The binder covers a helical face of the immunity protein Imm1, from Pseudomonadota, together with the loop leading into it, a surface where leucines lie among charged and polar side chains. The binder is an antibody Fv. Every structure and outcome described here comes from computational prediction, and none has been measured.

Target sequence: MPHVIQMTLDDRLLDISAPGPWARALDLMQSTSRFELWVSVPDGPSMCMLRNGESAWLMYLREPGDSGFRSVGDTHRPGVEVFTLGNGQVDEYPRAWCIDLAQCLQALVDFRDRNGARPESITWCES

Starting design: VH: EVQLLESGGGLVQPGGSLRLSCAASGFAVKDHAMSWVRQAPGKGLEWVSTIYPVLSTTYDAESVKGRFTISRDNSKNTLYLQMNSLRAEDTAVYYCAKIVIILSGDSVIEYLDPWGQGTLVTVSS VL: QSALTQPRSVSGSPGQSVTISCTGTRSDVRNINFVSWYQQHPGKAPKVIIYDDSKRPSGVPDRFSGSKSGNTASLTISGLQAEDEADYYCSADHDVDELFGGGTKVTVL

Folding the sequences together gives this model.
């Protein structure tokens, strides 16, 4: 089971094959204020978590090349949040897409536990 | 400043139970992995149990599995070790420690910093 | 049967260097990874002095250095001082459990 899911933090493939490393990686995500994280099933679904401070959002792809799904937060929030990607590029995304850090972390757990299925705890909008 | 203060140690009979507490300040226990490590008199360090906060996942040393339970109370910012079915070989100073988690290359690694001052548990018939 | 083997004791005179080895000796610990070193003065809690094989936390003097080659890690204390007299434990990453060496007493002559 652990060998099915890959994790990439800012373009660095992490070694999460054992239970300990996976638990540590989740703690690292909680303590790191800014990153681009991907979890993926090889040749299958993937999910991205972008974080900047208290703001985070998710994108889910069913397969490579998919237009995907994005998280839905508070749709009444105006404006954008700034995110720095793994390669240093700075992008802006709607605040309305951002959800709680705890929701993002739970979604990572659900993605792994369900072998890449789209986490049901998240409200999604198809892109 | 991060500080850890253990309490709850004492003298207990074999087969008895005891709950240790570790009061944390300077950080939130809900956000950080923590461990218990013990040291029998005149002996070396022995890992006992670890809790990781995101999944609330716990791991216990084989010598204590099924008898000891690590837990936390986030509202009191306190780590616990419930010790049941105590044996003479459980006699030790029990330290709590905060786990520092860092990225080293492509590995997520850990070390213990800081440690509390310890609380003595004596199991004597 | 310790998973990590350290010498029982080492000694040196003030100003000299001492080196403590830590070797994976249990069959399931063939390559030690990401070694940490902990110093413990008598009656005191342990304190980390080296992590990730060779890195020093803030406040640890640079006369403490760590290295690793193959399945053996080494802690070197250069410019030995009286306050270095303590017990030293290595620790290696082993999935979810922490492995500690048996400890080495450093005596300053």
């Amino acid at each position: 089971m652990p060998h099915v899911i890959q994790m990439t933090l800012d373009d660095r493939l992490l070694d999460i094959s054992a239970p300990g490393p996976w638990a540590r990686a989740l703690d690292l995500m909680q303590s790191t204020s800014r990153f681009e994280l991907w979890v993926s099933v090889p040749d299958g679904p993937s999910m991205c978590m972008l974080r900047n401070g208290e703001s985070a959002w998710l994108m889910y792809l069913r397969e490579p090349g998919d237009s995907g799904f994005r998280s839905v937060g508070d749709t009444h929030r105006p404006g954008v949040e700034v995110f720095t990607l793994g390669n240093g590029q700075v992008d802006e995304y709607p605040r309305a897409w951002c959800i709680d850090l705890a929701q993002c972390l739970q979604a990572l757990v659900d993605f792994r536990d369900r072998n890449g299925a789209r986490p049901e705890s998240i409200t999604w909008c198809e892109s | 400043e991060v500080q850890l203060l253990e309490s709850g140690g004492g003298l207990v009979q074999p087969g008895g139970s005891l709950r240790l507490s570790c009061a944390a300040s300077g950080f939130a226990v809900k956000d950080h992995a923590m461990s218990w490590v013990r040291q029998a008199p005149g002996k070396g360090l022995e890992w006992v149990s670890t809790i990781y906060p995101v999944l609330s996942t716990t791991y216990d040393a084989e010598s204590v599995k099924g008898r000891f339970t690590i837990s936390r109370d986030n509202s009191k910012n306190t780590l616990y070790l419930q010790m049941n079915s105590l044996r003479a070989e459980d006699t030790a100073v029990y330290y709590c420690a905060k786990i520092v988690i860092i990225l080293s290359g492509d590995s997520v690694i850990e070390y213990l910093d800081p440690w509390g001052q310890g609380t003595l548990v004596t199991v004597s018939s | 049967q310790s998973a990590l083997t350290q010498p029982r004791s080492v000694s040196g005179s003030p100003g000299q260097s001492v080196t403590i080895s830590c070797t994976g000796t249990r069959s399931d610990v063939r390559n030690i990874n990401f070694v940490s070193w902990y110093q413990q003065h008598p009656g005191k809690a342990p304190k980390v002095i080296i992590y990730d094989d060779s890195k020093r936390p803030s406040g640890v003097p640079d006369r403490f250095s760590g290295s690793k080659s193959g399945n053996t890690a080494s802690l070197t204390i250069s410019g030995l001082q009286a306050e270095d007299e303590a017990d030293y434990y290595c620790s290696a990453d082993h999935d979810v459990d922490e492995l500690f060496g048996g400890g080495t007493k450093v005596t300053v002559l």

Numbering runs sequentially along each chain and follows no antibody scheme. Binder residues carry VH or VL, and residues without a prefix belong to the target. At the start, CDR-H2 lies against the helix from A23 to Q30 and reaches L105 and V109. CDR-H3 spans that helix and the loop bearing R12 and D15, while CDR-L3 sits by G20. All three converge on R24. Each step modifies the current lead, the best design so far, and is compared with it.

What does VH L103Q + VH G105Q do in CDR-H3? The pair is predicted to bind more weakly. VH L103 rests against R12, whereas its replacement lies against L14, and VH Q105 lacks the backbone hydrogen bond that glycine makes to R12. A looser hold on that arginine may be the cost, though neither substitution is tested alone.

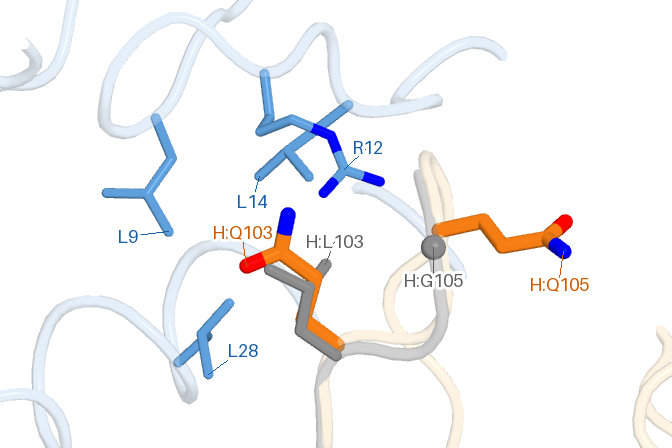
VH L103Q + VH G105Q near L9, R12, L14 and L28, with old side chains gray, new ones orange and target residues blue. Dashes in these pictures mark polar contacts in a single prediction; the text follows the consensus of the predictions, so the two can differ.

How does VH Y52F, which removes a hydroxyl from CDR-H2, fare? It underperforms in silico. The ring still meets A23 and R24, but nearby VH V54 loses touch with D27 and VH L55 with L26, while the VH K30 backbone gains a bond to Q30. The hydroxyl may help seat the loop on this partly polar surface.

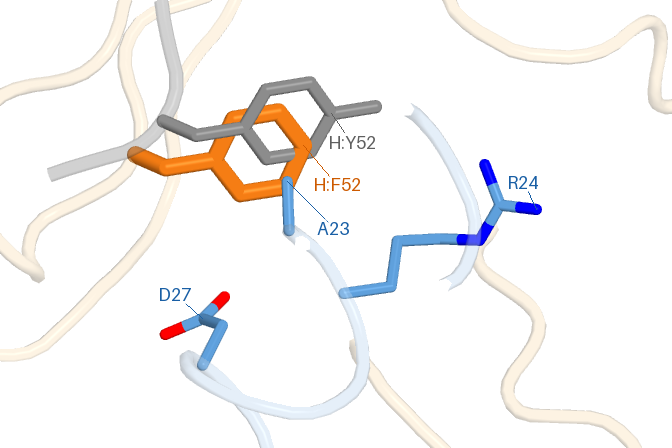
VH Y52F beside A23, R24 and D27.

What follows from removing two negative charges with VH D106N + VL D93V? The design is predicted to bind more tightly and becomes the current lead. In CDR-H3, VH N106 keeps the backbone-to-backbone hydrogen bond with D15 and adds contact with L13. In CDR-L3, valine gives up the aspartate's salt bridge and only grazes R24. That bridge appears dispensable, perhaps because VH E110 still pairs with the arginine, but the gain cannot be assigned to either substitution.

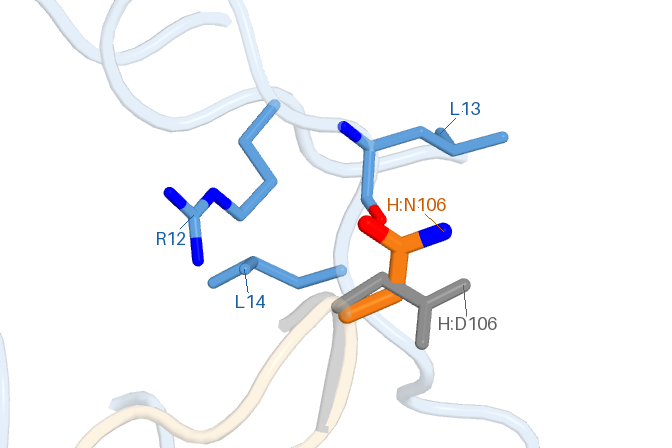
VH D106N alongside R12, L13 and L14.

What about neutralizing another CDR-L3 aspartate with VL D95Q? This is expected to hurt badly. VL D95 hydrogen-bonds to the backbone of G20 and uses its own backbone to bond with R24. Glutamine keeps only the latter. A short, negative side chain suits the exposed backbone amides at the start of a helix, which may explain why a longer, neutral one does poorly.

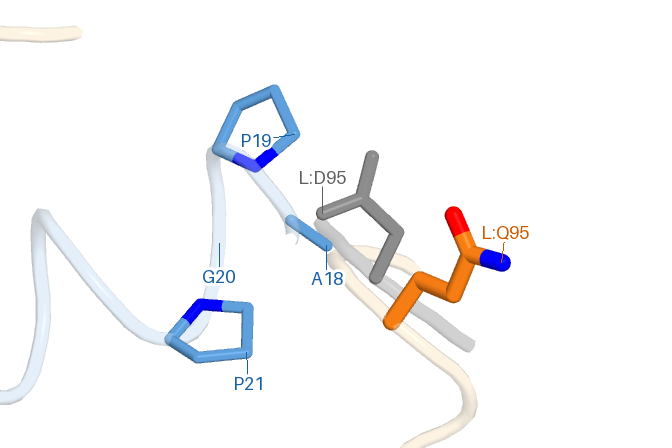
VL D95Q next to A18, P19, G20 and P21.

How does VH L103W + VL D95S compare? By the model, it is far less likely to bind. Tryptophan adds L9 and L14 to the leucine's contacts with R12 and L28, yet VH N106 loses both L13 and its bond to D15. Serine, meanwhile, drops the bonds to G20 and R24. The bulky ring may displace CDR-H3, but the losses in VL could also account for the result.

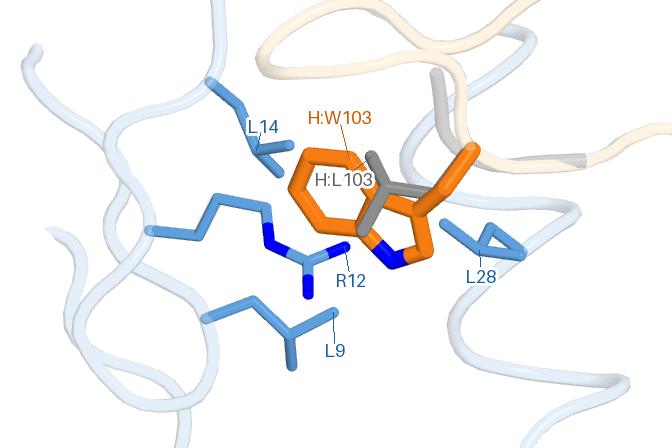
VH L103W among L9, R12, L14 and L28.

What happens when VH I109Y + VL D95F puts an aromatic ring in each CDR3? Predicted binding is much weaker. VH position 109 only skims R24 with either side chain. VL F95 brushes A18 and R24 without the aspartate's hydrogen bonds, making it the likelier cause, although this step does not separate the two.

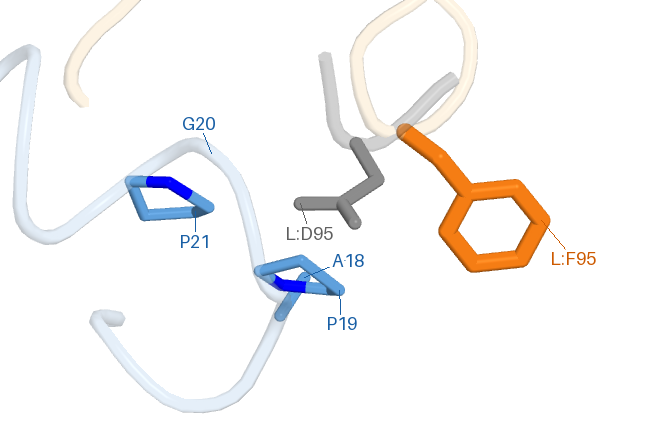
VL D95F by the target stretch from A18 to P21.

Does VL D95E, which keeps the charge and adds a methylene, change the picture? It underperforms by a wide margin in silico. Glutamate makes only glancing contact with G20, P21 and R24, and the aspartate's hydrogen bonds disappear. Charge alone is evidently insufficient here: the carboxylate probably has to sit at just the distance aspartate provides.

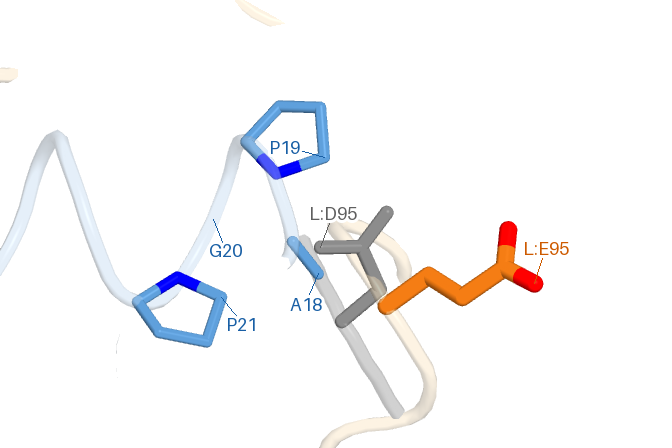
VL D95E with A18, P19, G20 and P21.

What is the effect of VH A28L in CDR-H1? Predicted binding is essentially unchanged, and the substitution is not kept. Neither alanine nor leucine makes lasting contact with the target, so the extra hydrophobic surface seems to have nothing to cover.

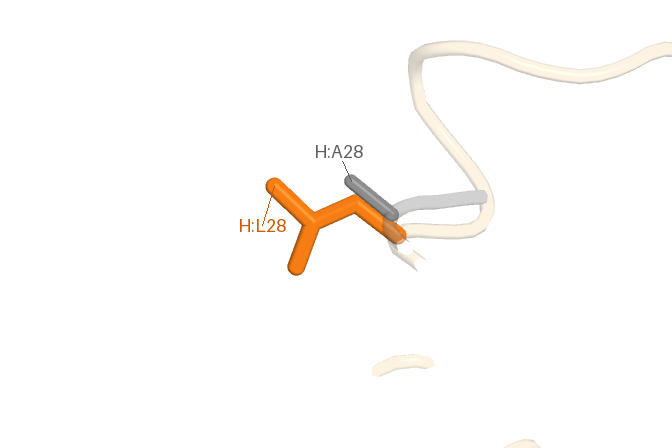
VH A28L, with no target residue near enough to show.

Where does VH A33G + VH L103Y leave the design? It is predicted to bind far more weakly. In CDR-H1, glycine hardly reaches D27, just like alanine. Tyrosine extends the leucine's contacts to L9 and L14, but VH N106 leaves L13 and the VH D31 backbone loses its bond to Q30. Crowding by the ring or extra flexibility from glycine could be responsible. Touching more of the target does not guarantee a better design.

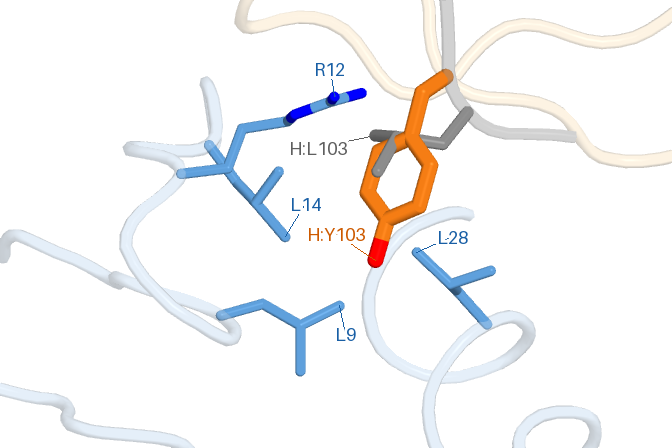
VH L103Y amid L9, R12, L14 and L28.

And VH Y59E + VH N106Y, in CDR-H2 and CDR-H3? Together they are expected to hurt greatly. VH Y59 leans on P19, a contact that glutamate abandons. VH Y106 preserves the backbone bond to D15 but loses L13, and VH Y52 no longer lies against R24. The loss of close nonpolar contact in several places is a plausible explanation.

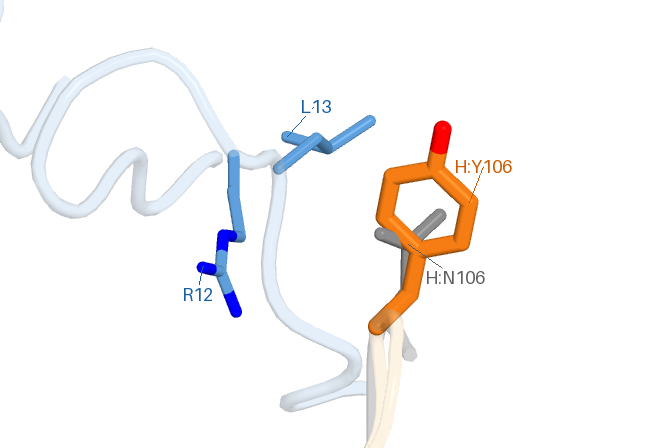
VH N106Y near R12 and L13.

How does a polar side chain do in CDR-H3, with VH V108N? The model makes it less likely to bind. Valine nestles against R24, A25 and L28. Asparagine keeps the backbone bond to R24 and adds hydrogen bonds to R24 and the P21 backbone, but leaves A25 and L28. Polar groups must shed water to enter an interface, so the new bonds may not repay the lost hydrophobic contact.

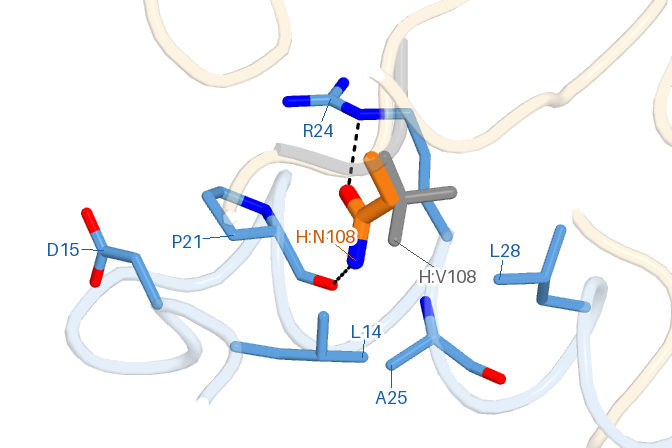
VH V108N with P21, R24, A25 and L28 among its neighbors.

What does adding a charge to CDR-L1 through VL N33D do? It performs about the same in silico, so the current lead stays. Neither side chain engages the target steadily, and the new carboxylate finds no partner there.

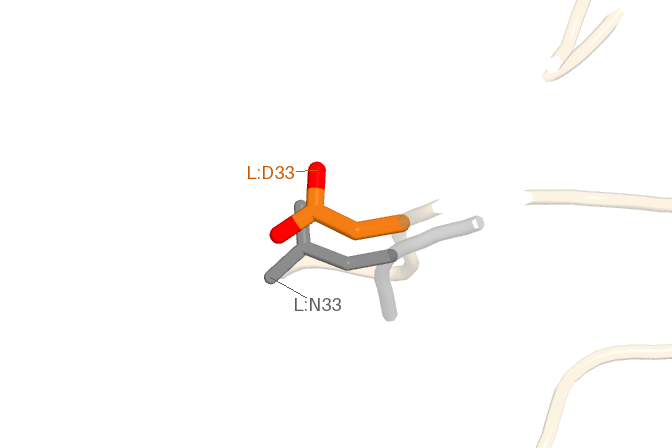
VL N33D, with no target residue within drawing range.

What comes of VH Y52S + VH V54N in CDR-H2? Binding is predicted to weaken. Both new residues hydrogen-bond to D27, and asparagine also bonds to the L26 backbone. In exchange, the tyrosine's contact with A23 and R24 goes, including the hydrogen bond to R24 it makes in the current lead, as does the valine's contact with Q30 and L105. R24 also loses its bonds to the VH V108 and VL D95 backbones. Again, new polar contacts seem a poor trade for a snug fit.

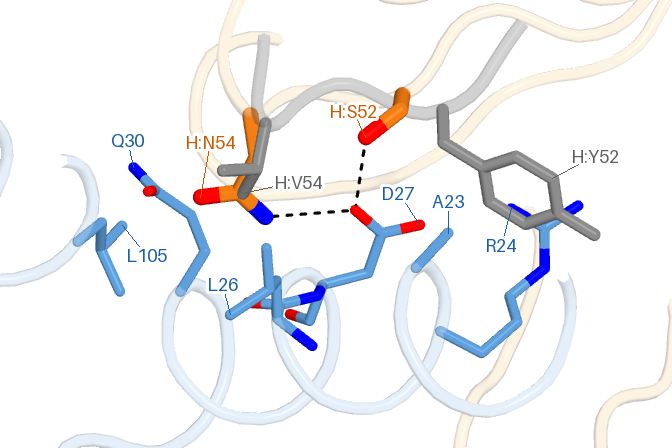
VH Y52S + VH V54N facing A23, R24, L26, D27, Q30 and L105.

How does VH Y52W + VH V108E turn out? It underperforms the current lead in silico. Tryptophan covers A23, R24 and D27 but lacks the tyrosine's hydrogen bond to R24. Glutamate exchanges L28 for L14 and forms no salt bridge with R24. Despite some gains along the helix, VH L103 loses R12 and VH N106 its bond to D15, suggesting that CDR-H3 sits less well on the target loop.

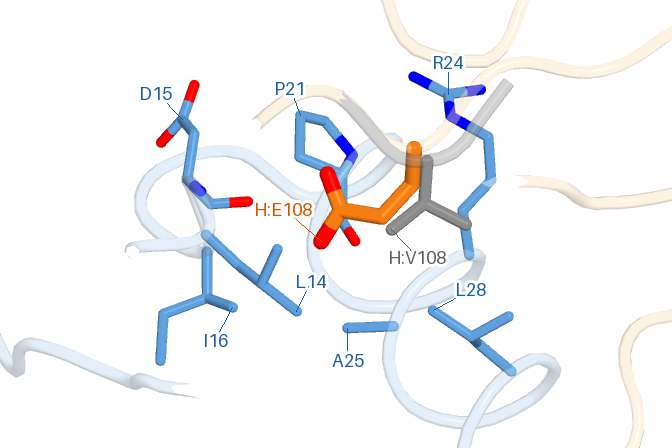
VH V108E surrounded by residues including L14, R24, A25 and L28.

What if VH Y52D + VH Y59K swaps two CDR-H2 tyrosines for charged residues? The change is expected to hurt. Aspartate surrenders A23 and R24 and sits close to D27, where like charges probably repel. Lysine does not maintain the contact with P19. The neighbors shift too, with VH V54 losing L26 and VH L55 losing V109.

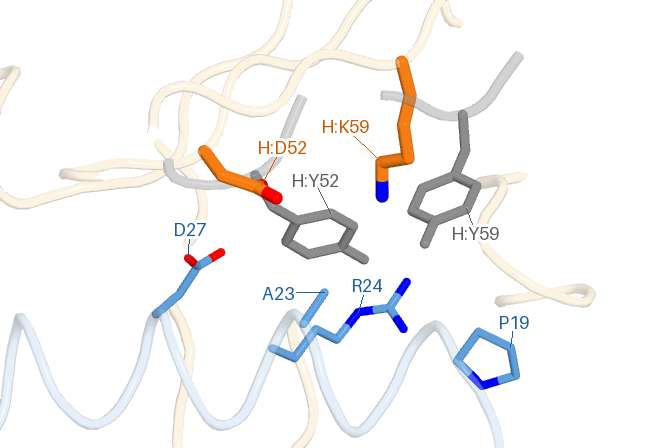
VH Y52D + VH Y59K near P19, A23, R24 and D27.

What does VH S56G, which removes a CDR-H2 side chain, bring? It outperforms in silico and is carried forward as the current lead. Neither serine nor glycine holds a contact with the target, but the preceding residues gain some: VH V54 settles against D27 and bonds to it through its backbone, and VH L55 reaches A23. Glycine allows backbone angles that other residues disfavor, which may let the loop fit the helix more closely.

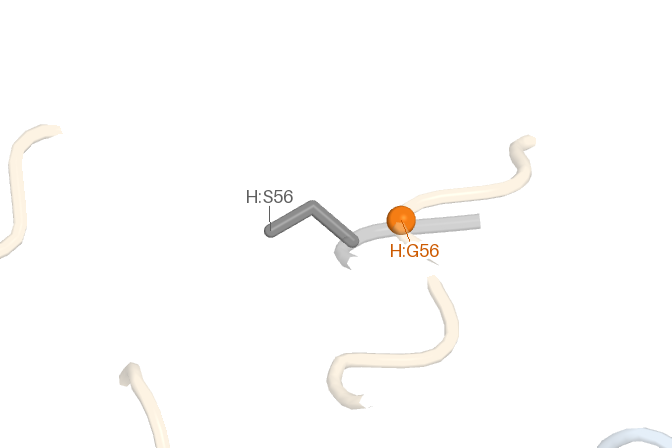
VH S56G, with no target residue close enough to appear.

How does VH A33K in CDR-H1 perform? It is predicted to bind more weakly. Alanine lies at the fringe of D27, which might seem a partner for lysine, but the new positive charge ends up near R24. VH Y52 loses its hydrogen bond to that arginine and VH E110 no longer rests against it, consistent with repulsion disturbing the center of the interface.

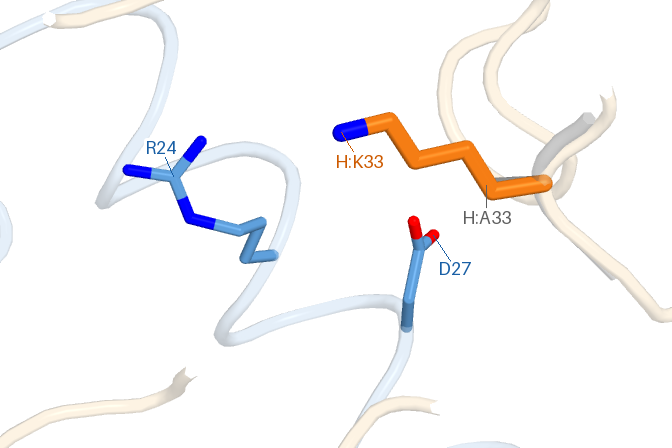
VH A33K with R24 and D27.

The best design overall carries VH S56G + VH D106N + VL D93V. It is predicted to bind much more tightly than the starting design, and its interface is modelled with confidence.

Final design: VH: EVQLLESGGGLVQPGGSLRLSCAASGFAVKDHAMSWVRQAPGKGLEWVSTIYPVLGTTYDAESVKGRFTISRDNSKNTLYLQMNSLRAEDTAVYYCAKIVIILSGNSVIEYLDPWGQGTLVTVSS VL: QSALTQPRSVSGSPGQSVTISCTGTRSDVRNINFVSWYQQHPGKAPKVIIYDDSKRPSGVPDRFSGSKSGNTASLTISGLQAEDEADYYCSAVHDVDELFGGGTKVTVL

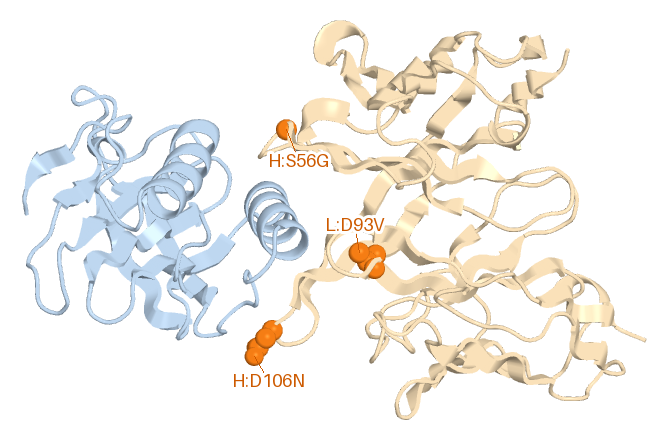
The whole final complex, with the target pale blue, the binder pale orange and side chains that differ from the start as orange spheres.

The predictions favor a binder that surrounds R24, with tyrosine at VH 52, a salt bridge from VH E110, and a small hydrophobic valine at VH 108 that also covers A25 and L28. The clearest preference is for aspartate at VL 95, bonding to the G20 backbone, since even glutamate does far worse. VH P53, VH V54, VH L55 and VH I101 supply nonpolar contact along the helical face, and glycine at VH 56 appears to help CDR-H2 settle. On the target loop, the favored arrangement has VH L103 and VH G105 at R12, and VH N106 at L13 and D15, the last tested together with valine at VL 93.

The predictions argue against positive charge beside R24 and against trading hydrophobic fit for extra hydrogen bonds. Negative charge beside D27, large aromatics at VH 103 and charged replacements for VH Y59 also look unfavorable, though that evidence comes only from paired substitutions.